Designing a minibinder against a Sphingomonas DUF600 family protein

Target, a DUF600 family protein from Sphingomonas: MMDFTEAQAQVVRTVAASADVGPWRRLLANVEILEHADDFQVDYICLAVVAGGDDLETRQFQLSDDAQKAVTAFYRQRRDDADETIGGFELAIDPDGRFRFDIDHGEPKRINGVWDEAREGRLDNYLEHYKAELAAHR

Starting binder: MFDVDEIYEKFGFELDRDRVALDSILQKGGETIFRYFAYDLDGRRWFLEVYTVKENGRYRLLDIDKKELR

Here is the predicted structure of the unmutated complex.
């Protein structure tokens, strides 16, 4: 139980540290994980919402080696301590340190060549969805 | 981090630089695979998998796999 909180915190911290995008309003990491033999495949889409001139824009960023290690450690902990095999997660981070994990307990999709049109469309148009989220909370 | 201009330099496959969009990054077996949706200069649309390995803080281009999209 305590280990899940620590593993989540390490993912959040290392993902945020990976975002070399300047000041940001939101980080989003959509991560898929597949364990294969003695190795991991990690497929990710990482977006930052930033102020670009007069409007918001998104910028992609890469996960650092430390972030990728944190991701695989998170996977292993759930596998070992909760007897769960996860396919991935979506992580949203705000500048005040609040975060949300949405864990996918199904099989990974992009890694296996399966196209989830609704999910990928939302990711392709993430700025629109972020702005709608802001409007709904006001 | 990966410079898509290297694709033309190494393989002669010329993309429209203004219409290249990174889809996802796959880390697999010591390789980093950059996945793109892109257009070439003839307006054909492609899904690209760009196989690299990280050396000295840079990505060395190994190979590409391309699939023409509609």
């Amino acid at each position: 139980m305590m280990d899940f909180t620590e593993a989540q915190a390490q993912v959040v911290r290392t993902v945020a540290a990976s975002a070399d995008v300047g000041p940001w309003r939101r980080l989003l990491a959509n991560v898929e994980i597949l364990e294969h033999a003695d190795d991991f495949q990690v497929d990710y889409i990482c977006l930052a919402v930033v102020a670009g001139g007069d409007d918001l824009e998104t910028r992609q960023f890469q996960l650092s080696d430390d972030a990728q290690k944190a991701v695989t450690a998170f996977y292993r902990q759930r596998r070992d301590d909760a007897d769960e095999t996860i396919g991935g997660f979506e992580l949203a981070i705000d500048p005040d340190g609040r975060f949300r994990f949405d864990i996918d307990h199904g099989e990974p999709k992009r890694i296996n060549g399966v196209w989830d049109e609704a999910r990928e469309g939302r990711l392709d148009n993430y700025l629109e969805h972020y702005k709608a989220e802001l409007a709904a909370h006001r | 981090m990966f410079d898509v201009d290297e694709i033309y330099e190494k393989f002669g496959f010329e993309l429209d630089r203004d219409r290249v969009a990174l889809d996802s990054i796959l880390q697999k077996g010591g390789e980093t695979i950059f996945r793109y949706f892109a257009y070439d200069l003839d307006g054909r649309r492609w899904f690209l998998e760009v196989y690299t390995v990280k050396e000295n803080g840079r990505y060395r281009l190994l190979d590409i796999d391309k699939k023409e999209l509609r």

All structures and effects on binding described here are computed, not measured.

Round 1. What happens when the binder changes Met1 to Leu, Leu22 to Val and Arg35 to Gly? Prediction: The variant heavily underperforms the starting design in silico and cannot be placed reliably on the target. Originally, Met1 and Leu22 pack against and make backbone hydrogen bonds to target Gln62 and Gln60, respectively, while Arg35 forms a salt bridge with target Asp43. Glycine cannot supply that charge, but any of the edits could be responsible.

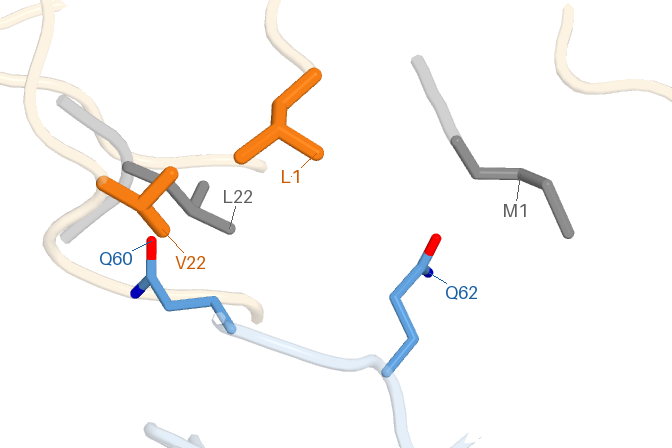
Met1 to Leu and Leu22 to Val, overlaid on the earlier pose, with old side chains gray, new ones orange and target Gln60 and Gln62 blue. These views use one predicted model apiece and draw its polar contacts as dashes; the description keeps to bonds found in a majority of the models.

Round 2. How do Phe11 to Tyr, Leu22 to Ile and Glu31 to Leu fare together? Prediction: They are strongly deleterious in silico, leaving no dependable binding arrangement. Of the original residues, only Leu22, on the binder's first strand, steadily touches the target, at Gln60. That makes it a suspect, though the other edits could affect the fold.

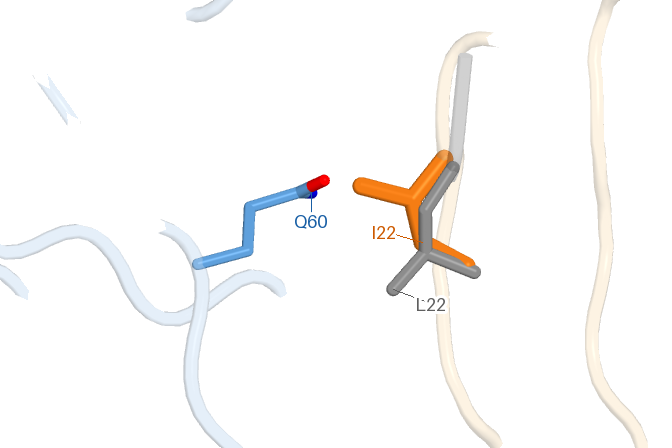
Leu22 to Ile, overlaid on the earlier pose beside target Gln60.

Round 3. What does Ile25 to Thr do on the first strand? Prediction: It outperforms the starting design in silico and is carried forward. Threonine keeps the backbone pairing with target Tyr44 and the packing against Tyr44 and Gln62, and adds a hydrogen bond to Gln62. Its hydroxyl probably suits this partly polar site. Elsewhere, binder Arg35 gains a hydrogen bond to the backbone of target Arg110, and binder Tyr59 loses its bond to Gln62.

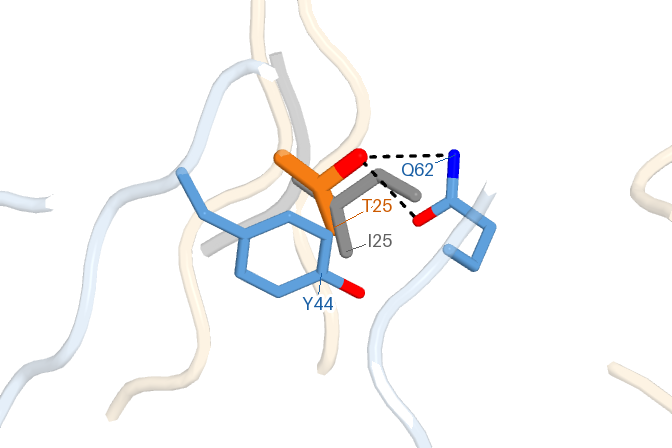
Ile25 to Thr, with target Tyr44 and Gln62.

Round 4. What follows from Asp23 to Tyr, Thr25 to Ile and Phe47 to Leu? Prediction: The combination underperforms the best design so far by a wide margin in silico. Position 23 trades a salt bridge with target Arg119 for packing against target Arg110 and Trp115. Ile25 gives up the hydrogen bond to target Gln62, which binder Tyr59 regains, and position 47, on the third strand, loses contact with Trp115. These effects cannot be separated here.

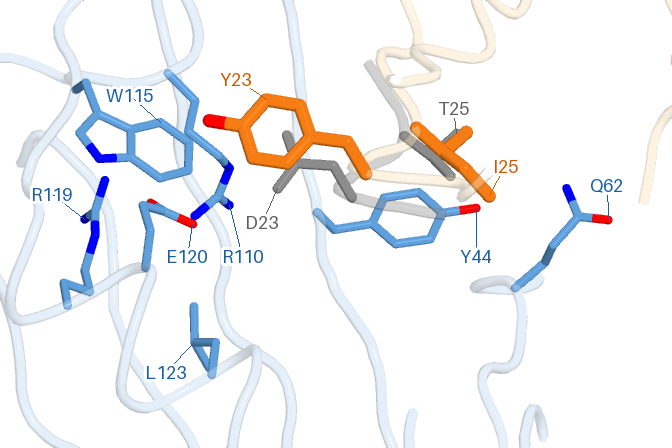
Thr25 to Ile and Asp23 to Tyr, with target residues including Tyr44, Gln62, Arg110, Trp115 and Arg119.

Round 5. What is the effect of Lys54 to Ser on the third strand? Prediction: The edit is expected to be deleterious. Lys54 only grazes target Asp65, and serine makes no lasting contact. Even a loose attraction between opposite charges may be useful.

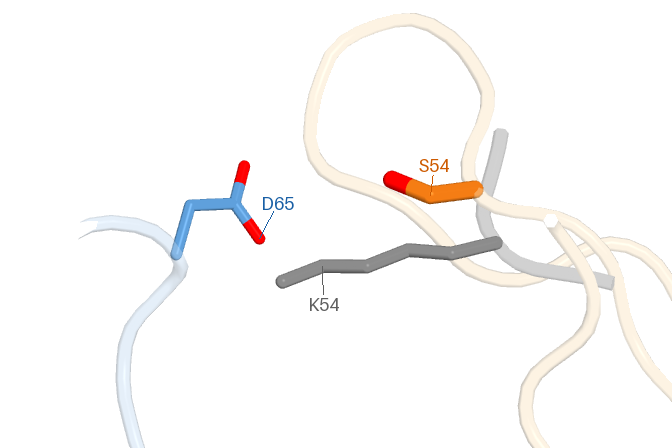
Lys54 to Ser, with target Asp65.

Round 6. How does Met1 to Ser, at the binder's tip, fare? Prediction: It underperforms in silico. Methionine rests against target Gln62, a contact that serine loses, probably because it is too short.

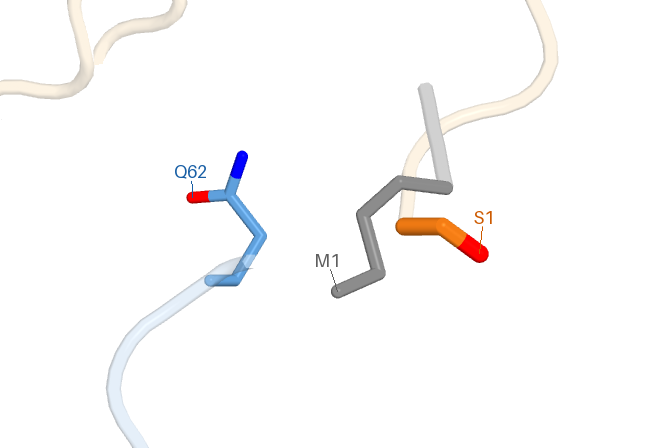
Met1 to Ser, with target Gln62.

Round 7. What about Lys54 to Ala? Prediction: This variant underperforms severely in silico. Alanine also loses the light touch on target Asp65, again suggesting a role for charge. The contacts do not explain why it fares worse than serine.

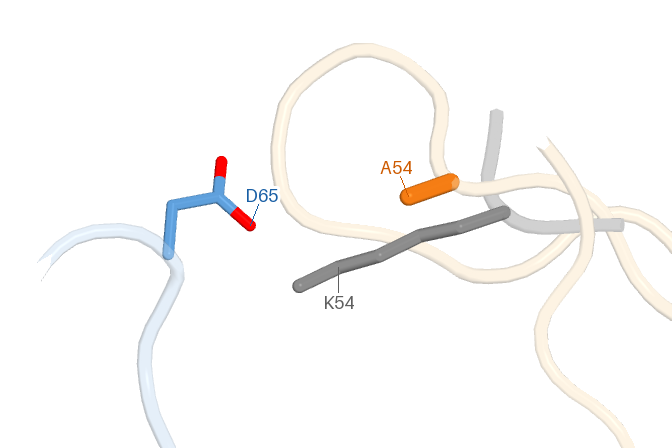
Lys54 to Ala, with target Asp65.

Round 8. And Lys54 to Tyr? Prediction: The computed effect is deleterious. Tyrosine finds no steady contact with target Asp65 or anything else, so bulk apparently cannot replace a positive charge.

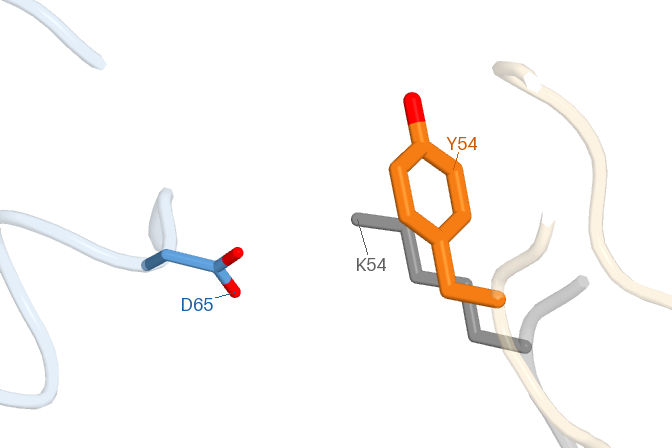
Lys54 to Tyr, with target Asp65.

Round 9. What comes of Leu26 to Phe on the first strand? Prediction: It is strongly deleterious in silico, and the binder's placement becomes uncertain. Leucine lies against target Asp43. A rigid aromatic ring may fit poorly beside that acid, but there are no reliable new contacts to confirm this.

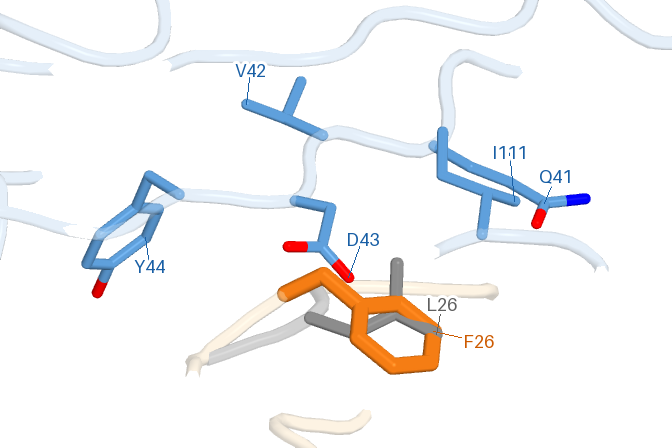
Leu26 to Phe, overlaid on the earlier pose near target Gln41, Val42, Asp43, Tyr44 and Ile111.

Round 10. What does Asp23 to Tyr do alone? Prediction: It outperforms the best design so far in silico and is kept alongside Thr25. In place of the salt bridge with target Arg119, tyrosine packs against target Ile45, Arg110, Trp115 and Glu120. It also hydrogen bonds to Glu120 and makes a backbone hydrogen bond to target Gln60. This broad contact seems to outweigh losing both the bridge and binder Met1's packing against target Gln62. Round 4's setback therefore probably involves its other edits.

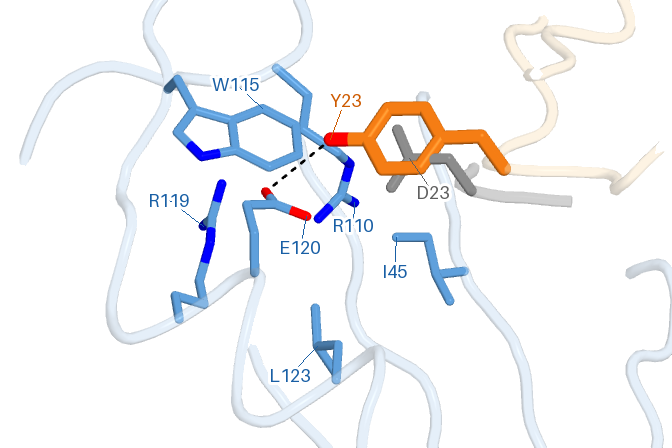
Asp23 to Tyr, with target residues including Ile45, Arg110, Trp115, Arg119 and Glu120.

Round 11. What results from changing the binder's own Asp65 to Glu? Prediction: The edit is neutral in silico and is not kept. Neither acid steadily touches the target from this fourth-strand position.

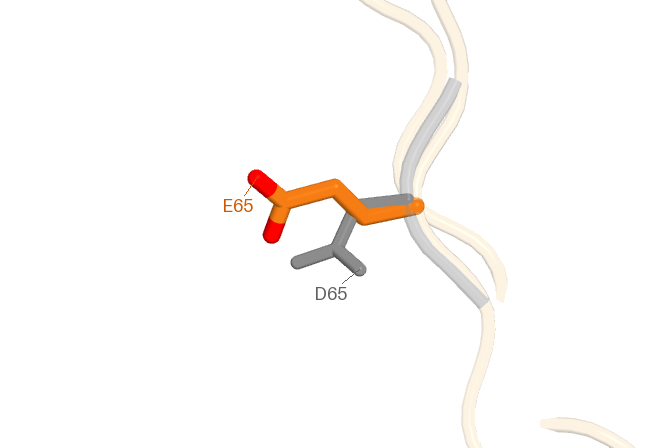
Binder Asp65 to Glu, with no target residue near enough to draw.

Round 12. How does Gln27 to Lys fare on the first strand? Prediction: It roughly matches the best design so far in silico, so Gln27 stays. Both residues pair with the backbone of target Val42 and lean on target Gln68, which suggests that either long side chain can do this job.

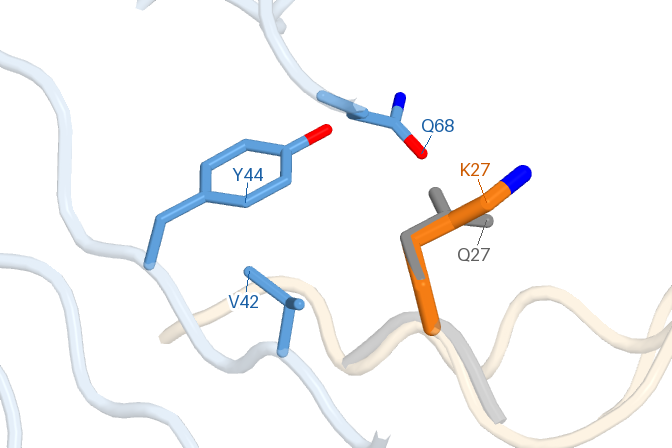
Gln27 to Lys, with target Val42, Tyr44 and Gln68.

Round 13. What does Leu22 to Val do alone? Prediction: It is expected to be highly deleterious. Valine still touches target Gln60 but loses the backbone hydrogen bond to it. Neighboring binder Tyr23 also loses its packing against target Ile45 and its hydrogen bond to target Glu120. A shorter side chain that branches nearer the backbone may shift this stretch of strand.

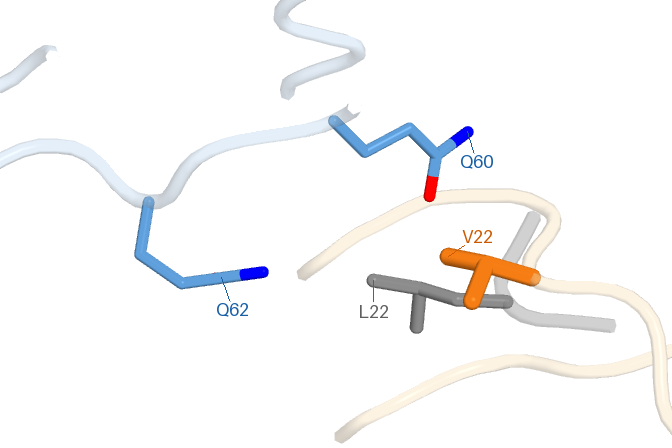
Leu22 to Val, with target Gln60 and Gln62.

Round 14. What happens with Leu22 to Ala, Leu26 to Ala and Phe34 to Lys? Prediction: The variant greatly underperforms in silico, with no trustworthy placement. The leucines had packed against target Gln60 and Asp43, while Phe34, on the second strand, had brushed target Gln62. Trimming both leucines plausibly removes needed packing, though no single edit can be blamed.

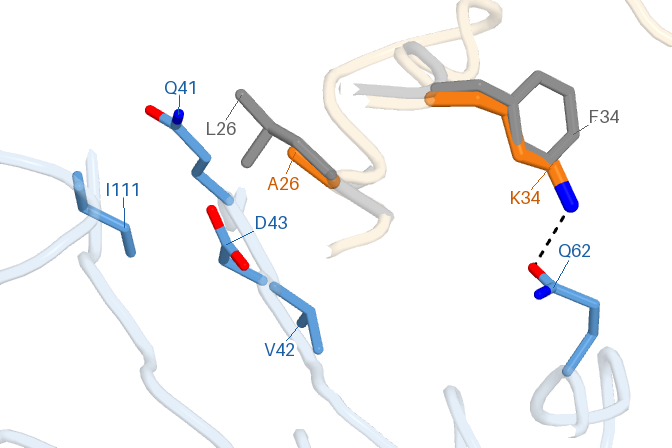
Leu26 to Ala and Phe34 to Lys, with target residues including Gln41, Asp43 and Gln62.

Round 15. What happens with Leu26 to Arg, Gln27 to Leu and Lys54 to Arg? Prediction: Together they are beneficial in silico, and all three are carried forward. Where Leu26 only packed against target Asp43, Arg26 adds a salt bridge to it, packing against target Gln41 and Ile111, and a hydrogen bond to the backbone of target Arg110. Leu27 keeps glutamine's contacts and adds packing against target Val42 and Tyr44. Arg54 turns a glancing contact with target Asp65 into a salt bridge. Positive charges meet acids and leucine meets hydrophobic neighbors, but each edit's share of the gain is unknown.

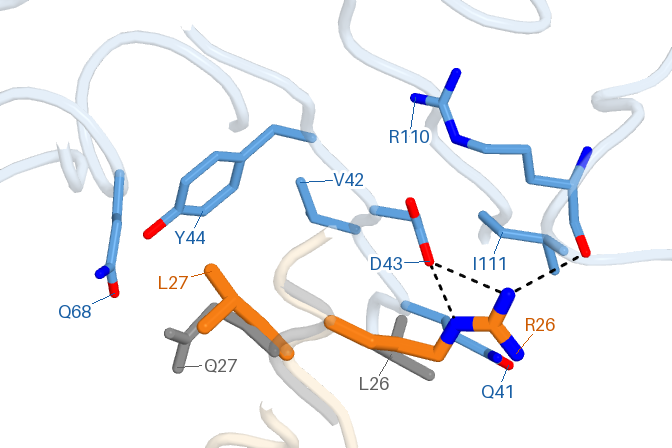
Gln27 to Leu and Leu26 to Arg, with target residues including Val42, Asp43, Tyr44, Arg110 and Ile111.

Round 16. What is the effect of Thr25 to Trp? Prediction: It sharply underperforms the best design so far in silico, and no reliable complex emerges. Threonine sits against target Tyr44 and Gln62 and hydrogen bonds to both. Tryptophan is probably too large to fit where the strands pair.

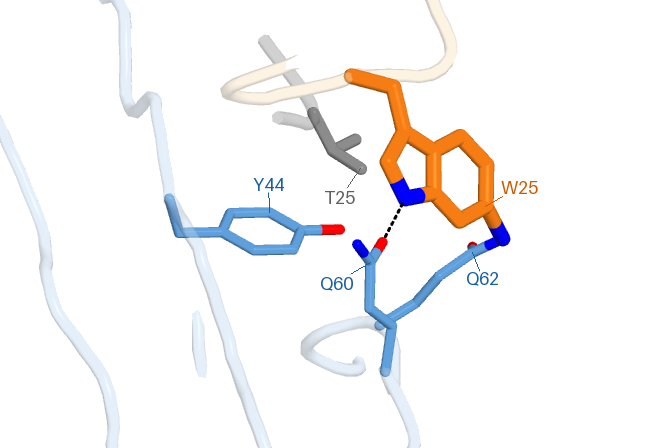
Thr25 to Trp, with target Tyr44, Gln60 and Gln62.

Round 17. How does Leu27 to Glu fare? Prediction: The modelled effect is strongly deleterious. Glutamate keeps the backbone pairing with target Val42 and gains a hydrogen bond to target Gln68, but no longer packs against Val42. Glutamine and lysine also lack that packing, so a negative charge near this acidic target surface may add to the cost.

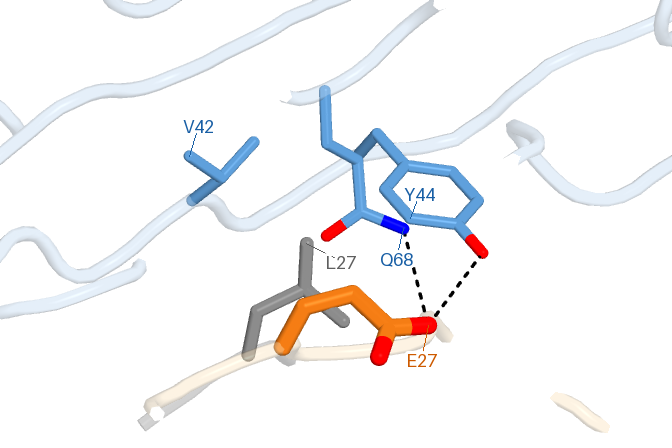
Leu27 to Glu, with target Val42, Tyr44 and Gln68.

Round 18. What comes of Arg26 to Phe, Lys28 to Pro and Gly29 to Val? Prediction: The set underperforms heavily in silico. Phe26 retains the packing but loses the salt bridge with target Asp43 and the hydrogen bond to target Arg110. Pro28 keeps little of lysine's contact with target Gln41, while Val29, in the following loop, gains packing against target Asp39. Lost polar bonds and proline's strain on the strand could both contribute.

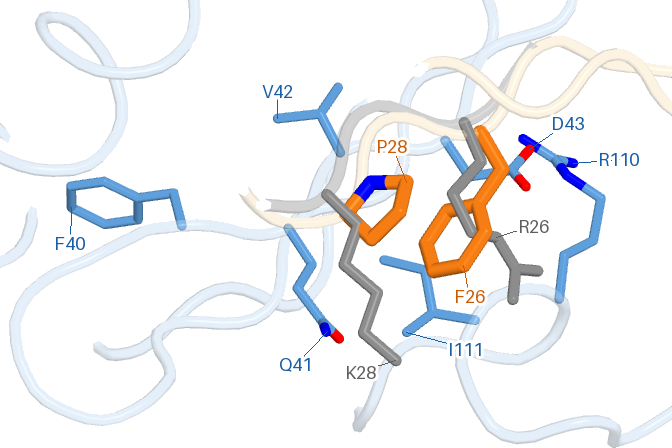
Arg26 to Phe and Lys28 to Pro, with target residues including Gln41, Asp43, Arg110 and Ile111.

The best design overall comes from round 15 and far outperforms the start in silico. It carries Asp23 to Tyr, Ile25 to Thr, Leu26 to Arg, Gln27 to Leu and Lys54 to Arg.

Final binder: MFDVDEIYEKFGFELDRDRVALYSTRLKGGETIFRYFAYDLDGRRWFLEVYTVRENGRYRLLDIDKKELR

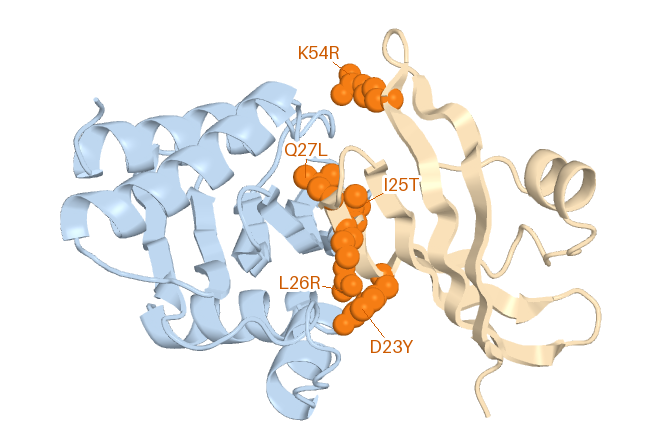
The final complex, with the target pale blue, the binder pale orange and side chains that differ from the start as orange spheres.

What does this target want from a binder? The predictions favor a strand, binder residues 22 to 28, whose backbone pairs with target Tyr44 and Val42 through positions 25 and 27. Along it, they favor leucine at 22 against target Gln60, a hydrogen-bonding aromatic at 23 beside target Trp115 and Glu120, and a small polar residue at 25 for target Gln62. As a group, they also favor arginine at 26 for target Asp43, a hydrophobic residue at 27 and arginine at 54 for target Asp65. Binder Ser24 and Arg35 also engage Asp43, and binder Lys28 lies against target Gln41, though none of these is tested alone.

The predictions disfavor shortening Leu22, a bulky ring at 25, phenylalanine at 26, an acid at 27 and losing the positive charge at 54.